The target is a Trm112 family protein from Acidobacteriota.

Target sequence: MSRKRSSAMAVDPKLLEILVCPVDKTPLEVIDLPPAIRESLVDRYREQFKDEEPVVEIGLLSPAGRVYPVVSDIPVMLVDEALTLEDIQSATP

Starting minibinder: SQENIAIALALYIINTLAINPGSEEFGELKAELKDFVKKNGIKIDPEEMAKETKKRFPKIPDEILEEAVEVLKEILEQ

Predicted starting complex, target first:
């Protein structure tokens, strides 16, 4: 049985219900990000989030393979900032 | 937090404006967001939200961000 961890509670569940992929309006699935991807995203956003270290644990995966990172509880719903499922799979041991 | 929710909504609006401006899908999005904001009692200052969004995502064009602020004001007036 696959359960959402308590970290998924950091993104408002009601917000998650209304978000879809902005490109093709397909539903999104919460996934855990591999440690290497988490570290890369922390590095990417650290300068922009100077008040506190960004926290990256999960992403929102579309069926087309776009992954929108969740950075400090903010779903980054920007296509230009999205990762691909291939990126995630390449970083997974 | 309500600030993080507001930033997330702003990004969602901005990306929709960038991809498909003036679409009927944008009208549907606004209706869904108005309902979400009303149901959840979201109270955000749109000008402060814009400031925080630009700080975290500085590549967003100011023109698009200003449009997103106006949409968010409309959504919050409910």
């Amino acid at each position: 049985m696959s359960r959402k961890r308590s970290s998924a509670m950091a993104v408002d569940p009601k917000l998650l219900e209304i978000l879809v992929c902005p490109v093709d309006k397909t539903p999104l699935e919460v996934i855990d990000l591999p440690p290497a991807i988490r570290e890369s995203l922390v590095d990417r956003y650290r300068e922009q989030f100077k008040d506190e270290e960004p926290v990256v644990e999960i992403g929102l995966l579309s069926p087309a393979g776009r992954v929108y990172p969740v950075v400090s509880d903010i779903p980054v719903m920007l296509v230009d900032e999205a990762l691909t499922l291939e990126d995630i799979q390449s970083a997974t041991p | 937090s309500q600030e993080n929710i507001a930033i997330a909504l702003a990004l969602y609006i901005i990306n929709t404006l960038a991809i498909n401006p003036g679409s009927e899908e944008f009208g549907e999005l606004k209706a869904e967001l108005k309902d979400f904001v009303k149901k959840n009692g979201i109270k955000i200052d749109p000008e402060e939200m814009a400031k925080e969004t630009k700080k975290r995502f500085p590549k967003i064009p100011d023109e698009i961000l200003e449009e997103a602020v106006e949409v968010l004001k409309e959504i919050l007036e409910q």

Every structure here is a computed model, and every effect on binding is predicted from those models rather than measured.

## Candidate 1: N15H and K55L

Asn15, in the binder's first helix, lies against target Pro22, Met77 and Leu78 and hydrogen bonds to the backbone of Val79. Binder Lys55, in helix 3, forms a salt bridge with target Asp51. Mutating both leaves predicted affinity about level with the parent, the best design so far.

His15 keeps the same partners and the hydrogen bond, so it seems a fair substitute. Leu55 gives up the salt bridge with no evident net cost. The starting design remains the parent.

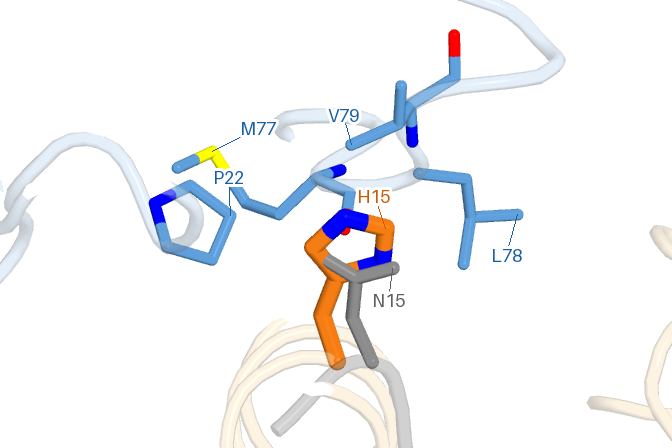
N15H, with the old side chain in gray, the new one in orange, and target Pro22, Met77, Leu78 and Val79 in blue. The close-ups each come from a single predicted structure, whose polar contacts are dashed; only those that persist from model to model count as bonds in the text.

## Candidate 2: L11V and I19Y

In helix 1, Leu11 rests on target Val76 and Leu78, while Ile19 only grazes target Pro22. Calculations indicate that the pair of mutations is neutral toward complex formation, and neither is kept.

Val11 shifts to target Met77 and Leu78, and Tyr19 reaches target Pro22, Val23 and Val79. Binder Asn20 gains hydrogen bonds, but Lys55 loses its salt bridge. Gains and losses may cancel.

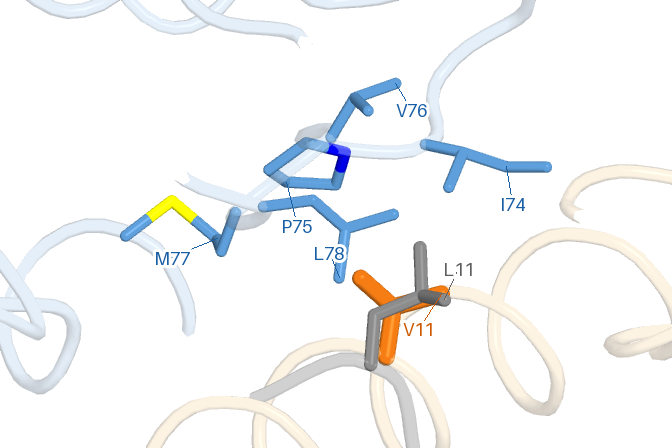
L11V beside target Ile74 through Leu78.

## Candidate 3: K55Q and P58T

Binder Lys55 pairs with target Asp51, and Pro58, in the following loop, leans on target Gln48. The variant is predicted to perform on par with the parent, which stays.

Both new side chains merely brush the target, and binder Arg56 loses its backbone hydrogen bond to target Gln48. These contacts appear to contribute little.

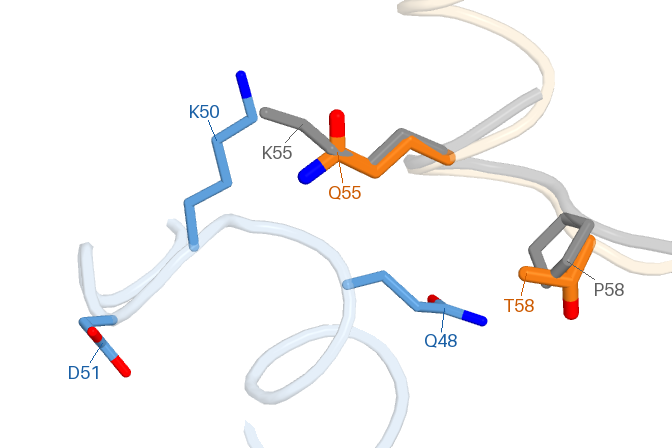
K55Q and P58T near target Gln48, Lys50 and Asp51.

## Candidate 4: Y12F and K55E

Tyr12, in helix 1, sits against target Leu19 and Met77 and hydrogen bonds to the backbone of Val20. Y12F removes its hydroxyl, while K55E reverses the charge facing target Asp51. The result is parity in predicted affinity, so the parent is unchanged.

Phe12 loses the hydrogen bond but adds packing with target Val20 and Pro22, which may compensate. Glu55 puts like charges close together, another hint that this position matters little.

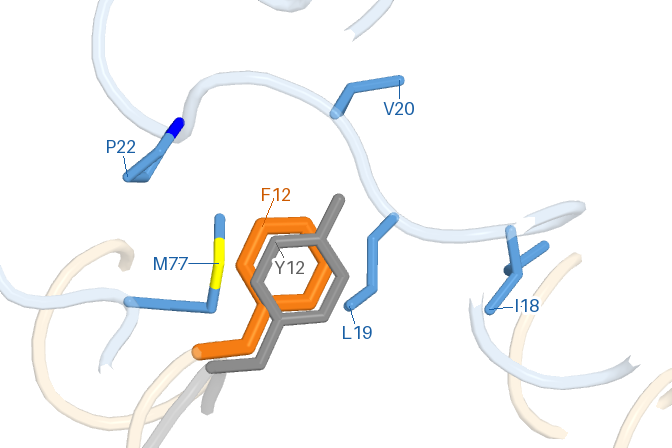
Y12F among target Ile18, Leu19, Val20, Pro22 and Met77.

## Candidate 5: N15V and I19V

Valines replace binder Asn15, which bonds to the backbone of target Val79, and Ile19, which skims target Pro22. The calculations find no real effect on complex formation, and both mutations are set aside.

Val15 still meets target Pro22, Met77 and Leu78, and Val19 makes only light contact. A valine side chain cannot hydrogen bond, so the bond made by Asn15 looks dispensable.

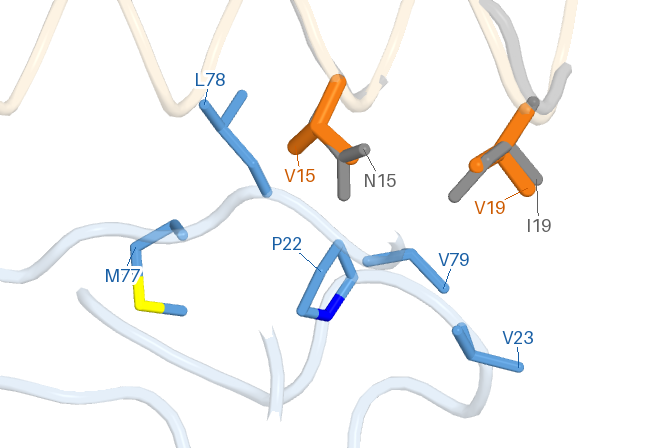
N15V and I19V with target Pro22, Val23 and Met77 through Val79.

## Candidate 6: N15F and K55M

An aromatic ring replaces binder Asn15 against target Pro22, Met77 and Leu78, and methionine replaces the lysine paired with target Asp51. Modelled binding is about the same as the parent's, and nothing carries forward.

Phe15 spreads onto target Val23, Tyr68 and Val79, while the hydrogen bond and salt bridge disappear. Touching more of the target does not automatically improve a design.

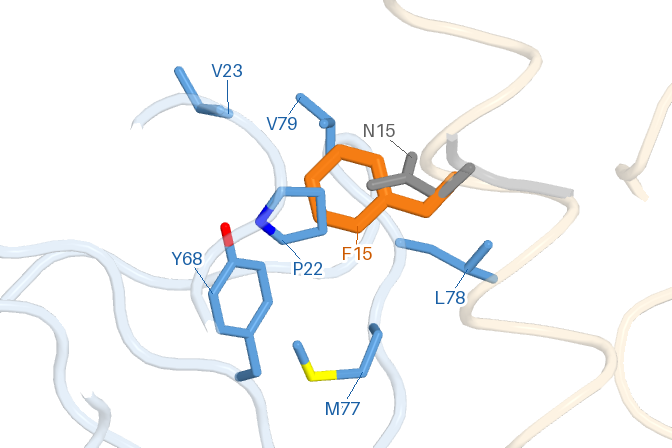
N15F with target Pro22, Val23, Tyr68 and Met77 through Val79.

## Candidate 7: N15G and E32K

N15G removes the side chain lying on target Pro22, Met77 and Leu78. E32K reverses a charge in helix 2 that just reaches target Ile18. Together they bring a large gain in predicted affinity, and this candidate becomes the parent.

Neither new residue makes much contact, and the Lys55 salt bridge is gone. However, binder Tyr12 gains a hydrogen bond to the backbone of target Ile18, and Ile19 settles on target Val79. Glycine may let helix 1 sit closer, although neither mutation is tested alone.

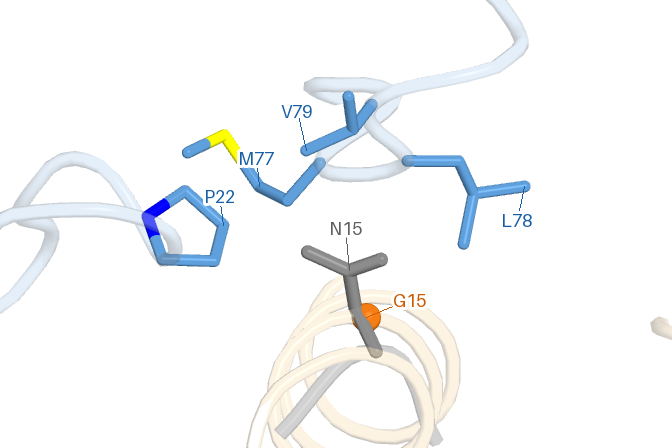
N15G facing target Pro22, Met77, Leu78 and Val79.

## Candidate 8: I19K and K32I

Binder Ile19 now contacts target Val23 and Val79, while Lys32 grazes target Ile18. Calculations indicate that these mutations neither favor nor disfavor the complex, so the parent stays.

Lys19 keeps the same partners, probably through its long hydrocarbon stem, and Ile32 rests against target Ile18. A positive charge at 32 seems unnecessary, which points indirectly to Gly15 as the source of the previous gain.

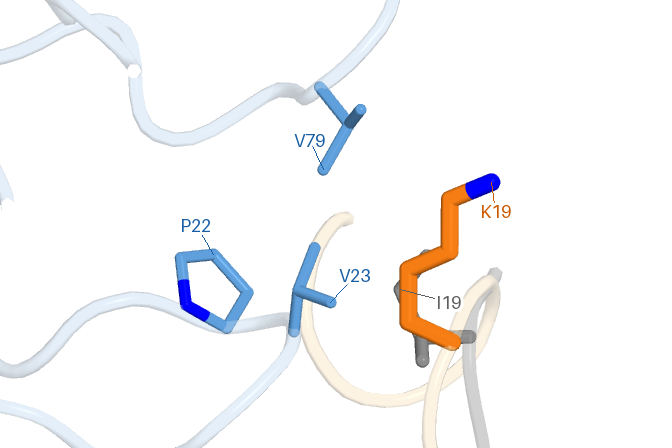
I19K beside target Pro22, Val23 and Val79.

## Candidate 9: I5L and E25I

Ile5, early in helix 1, lightly touches target Asp12. Binder Glu25, in helix 2, forms a salt bridge with target Lys25. The variant is expected to bind about as well as the parent and is not kept.

Leu5 brushes target Leu15, and Ile25 still lies against the target lysine. Nonpolar contact may serve about as well as the charge pair here.

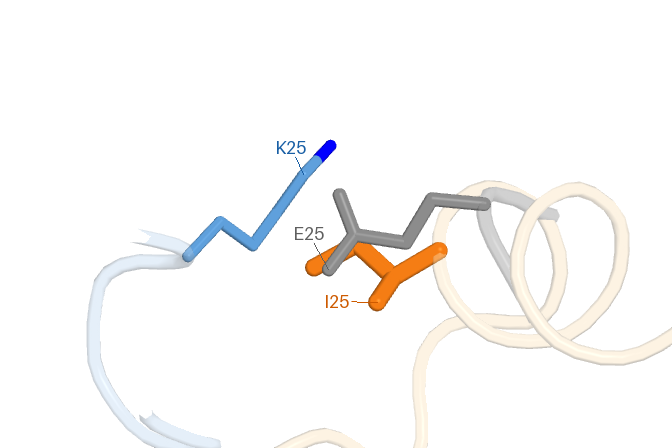
E25I next to target Lys25.

## Candidate 10: L9F and Y12K

In helix 1, Leu9 skims target Leu15. Its neighbor Tyr12 contacts target Leu19 and Met77 and bonds to the backbones of Ile18 and Val20. The mutations produce a loss of predicted affinity and are dropped.

Phe9 meets target Leu15 more fully, but Lys12 loses the Met77 contact and the Ile18 bond. Since phenylalanine is tolerated at 12 in candidate 4, the missing aromatic ring is a plausible cause.

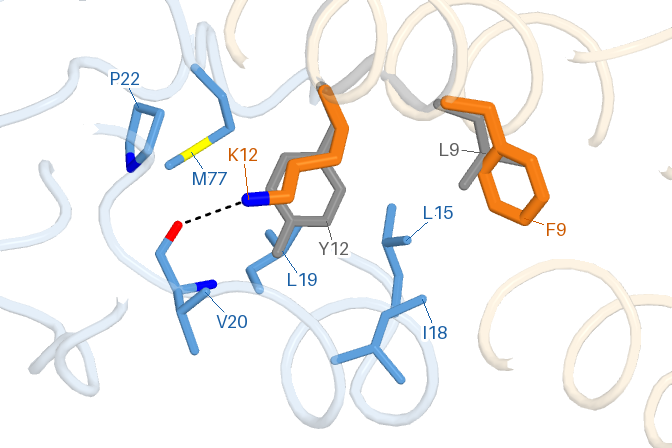
Y12K and L9F with target Leu15, Ile18 through Val20, Pro22 and Met77.

## Candidate 11: I19Q and D45S

Binder Ile19 sits on target Val23 and Val79, whereas Asp45, in a binder loop, has no steady target contact. Calculations indicate that the pair favors complex formation, and both mutations join the parent.

Gln19 keeps those partners and adds target Pro22. Binder Lys32 and Phe36 gain packing with target Ile18 and Asp12, respectively. A flexible side chain with a polar tip may fit well at 19, but lysine brought no evident gain, and D45S could also contribute.

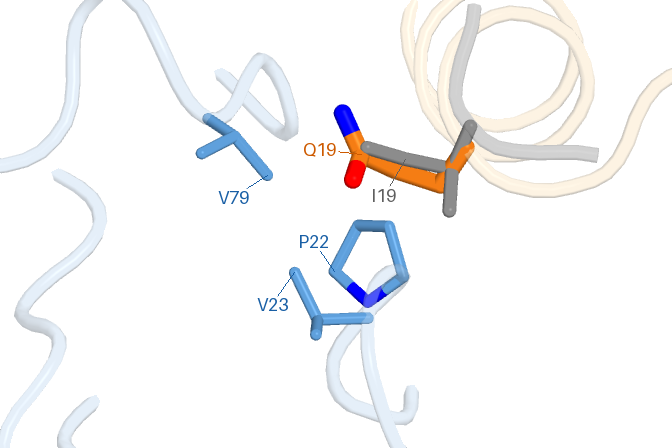
I19Q against target Pro22, Val23 and Val79.

## Candidate 12: N20M and F57L

Both positions lie in binder loops. Asn20 bonds to the backbone of target Pro22, and Phe57 nestles among target Tyr45, Phe49, Val76 and Leu78. The variant is predicted to perform worse than the parent and is discarded.

Met20 loses the hydrogen bond, and Leu57 retains only Tyr45. Leucine is probably too small to span this aromatic and aliphatic patch, though either mutation may be responsible.

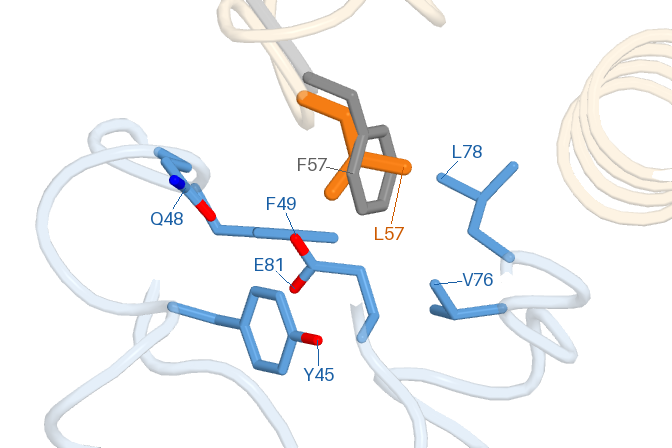
F57L with target residues including Tyr45, Phe49, Val76 and Leu78.

## Candidate 13: L11A and G41N

Binder Leu11 rests on target Leu78, while loop residue Gly41 makes no lasting contact. This pair gives a large loss of predicted affinity, so the parent stays.

Ala11 scarcely reaches target Pro75, Met77 and Leu78, and binder Tyr12 loses its bond to target Ile18. Alanine likely leaves a hydrophobic gap, although replacing a flexible loop glycine could hurt too.

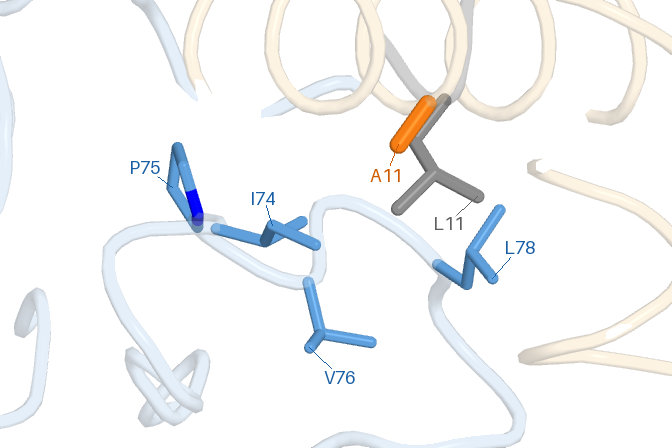
L11A opposite target Ile74, Pro75, Val76 and Leu78.

## Candidate 14: L11V and I14L

Both helix 1 residues face target Leu78, Leu11 closely and Ile14 lightly. By calculation, these mutations disfavor complex formation, and neither is kept.

Val11 contacts target Val76 and Leu78, Leu14 remains marginal, and binder Arg56 loses its bond to target Gln48. The contacts offer no clear explanation. L11V is tolerated in candidate 2, so the accompanying mutation or the changed parent may matter.

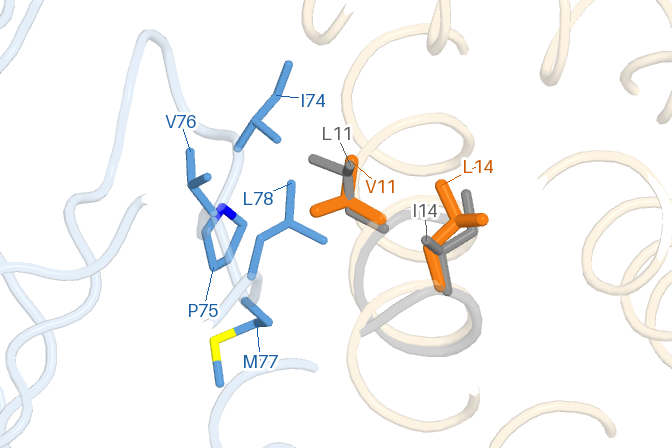
L11V and I14L along target Ile74 through Leu78.

## Candidate 15: A8G and S23P

Ala8, in helix 1, brushes target Leu15, Ile74 and Pro75. Ser23, near the start of helix 2, has no steady partner on the target. The variant is predicted to bind better than the parent and replaces it.

Gly8 still makes only light contact, and Pro23 has no steady contact. Binder Ile5 now meets target Asp12, Leu11 reaches target Val76, and Lys32 bonds to the backbone of target Ile18, while some other packing is lost. Glycine may let helix 1 reseat, and proline may stiffen the start of helix 2, but their effects cannot be separated.

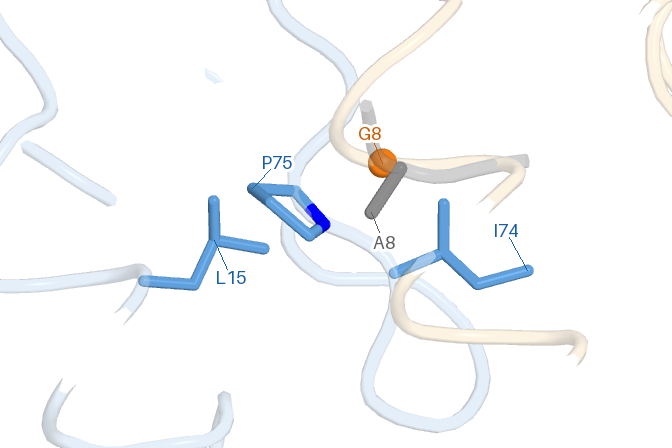
A8G near target Leu15, Ile74 and Pro75.

## Candidate 16: E24K and L65I

Neither Glu24 in helix 2 nor Leu65 in helix 4 steadily touches the target. Mutating them lowers predicted affinity, and the parent is retained.

The new residues also lack steady contacts, so the interface does not explain the loss. Altered charge or packing within the binder is a possibility.

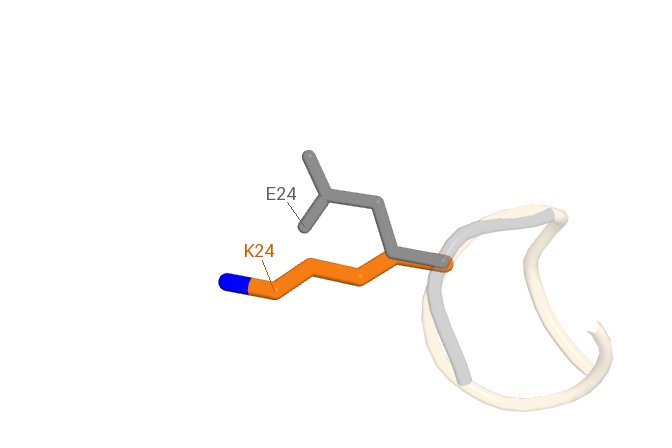
E24K, with no target residue close enough to draw.

## Candidate 17: N20G and A50G

In this parent, loop residue Asn20 and helix 3 residue Ala50 have no consistent target contact. Calculations indicate that the two glycines disfavor the complex, so they are dropped.

Neither engages the target. Binder Ile5 loses contact with target Asp12, while Arg56 regains its bond to target Gln48. With no crowding against the target to relieve, glycine may simply loosen the fold.

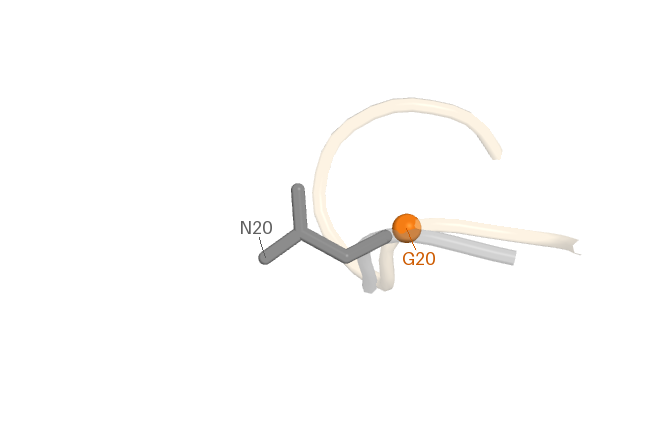
N20G, with no target residue near enough to show.

## Candidate 18: G15A and A18F

Binder Gly15 just touches target Pro22, Met77 and Leu78, and Ala18, a helical turn away, has no steady contact. In the models, the variant performs worse than the parent and is not adopted.

Ala15 presses against those same residues, while Phe18 finds no partner. Even a methyl group may hold the helix away, which fits the earlier results at 15, though a cost from A18F cannot be excluded.

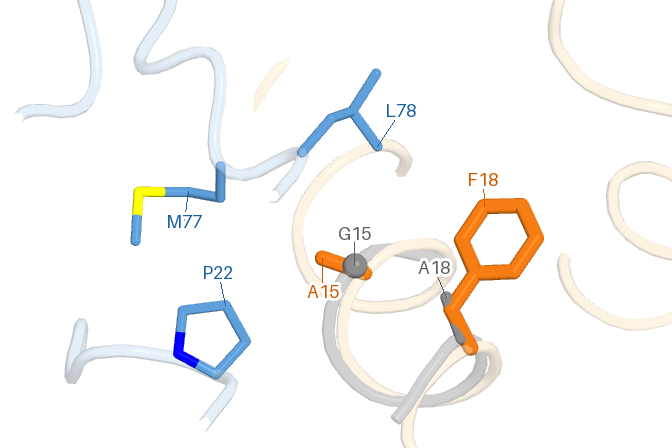
G15A and A18F with target Pro22, Met77 and Leu78.

## Candidate 19: L33P and K55Q

Leu33, in helix 2, grazes target Ile18, and binder Lys55 grazes target Gln48. Predicted affinity falls sharply with these mutations, and the parent stands.

The variant cannot be placed reliably on the target, so its contacts are unknown. K55Q is tolerated in candidate 3, making proline the likelier cause: it lacks the backbone NH needed in the middle of a helix.

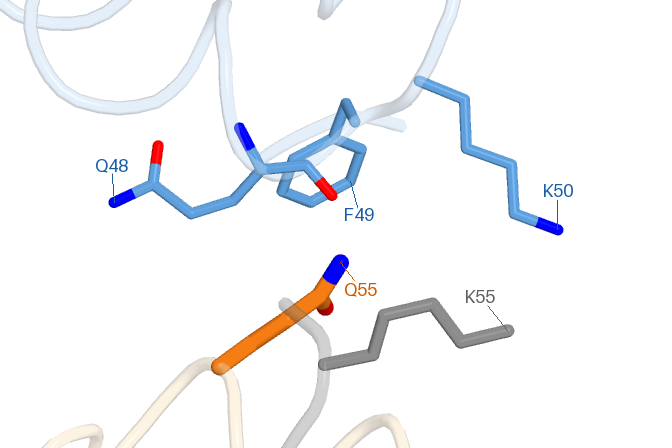
K55Q near target Gln48, Phe49 and Lys50, with the variant laid onto the parent's pose.

## What this target wants

Candidate 15 is the best design overall, with predicted binding far better than the starting design's. It carries A8G, N15G, I19Q, S23P, E32K and D45S.

Final sequence: SQENIAIGLALYIIGTLAQNPGPEEFGELKAKLKDFVKKNGIKISPEEMAKETKKRFPKIPDEILEEAVEVLKEILEQ

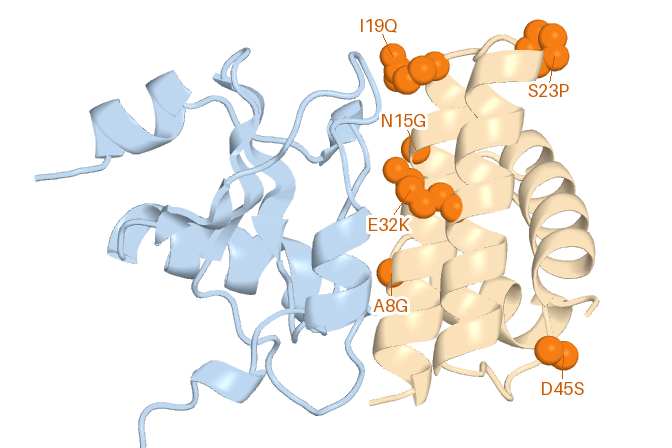
The final complex, with the target in pale blue, the binder in pale orange and side chains that differ from the start as orange spheres.

The predictions favor a first helix that combines large anchors with very small neighbors. Leucine at 11 covers target Val76 and Leu78. An aromatic ring at 12 meets target Leu19 and Met77, with tyrosine also bonding to the target backbone. Glycine appears best at 15 and may help at 8. Position 19 accepts varied side chains, with glutamine in the best design. All of these preferences are inferred from paired mutations.

Beyond that helix, the models favor phenylalanine at 57, against target Tyr45 and Val76. Binder Phe36 covers target Lys14, Leu15 and Ile18, and binder Asn4 and Ile7 meet target Ile74, though these positions are never varied. Salt bridges from binder positions 25 and 55 seem optional.

The predictions argue against shrinking the hydrophobic anchors, restoring a side chain at 15, placing proline mid-helix, or assuming that a residue away from the interface is free to change.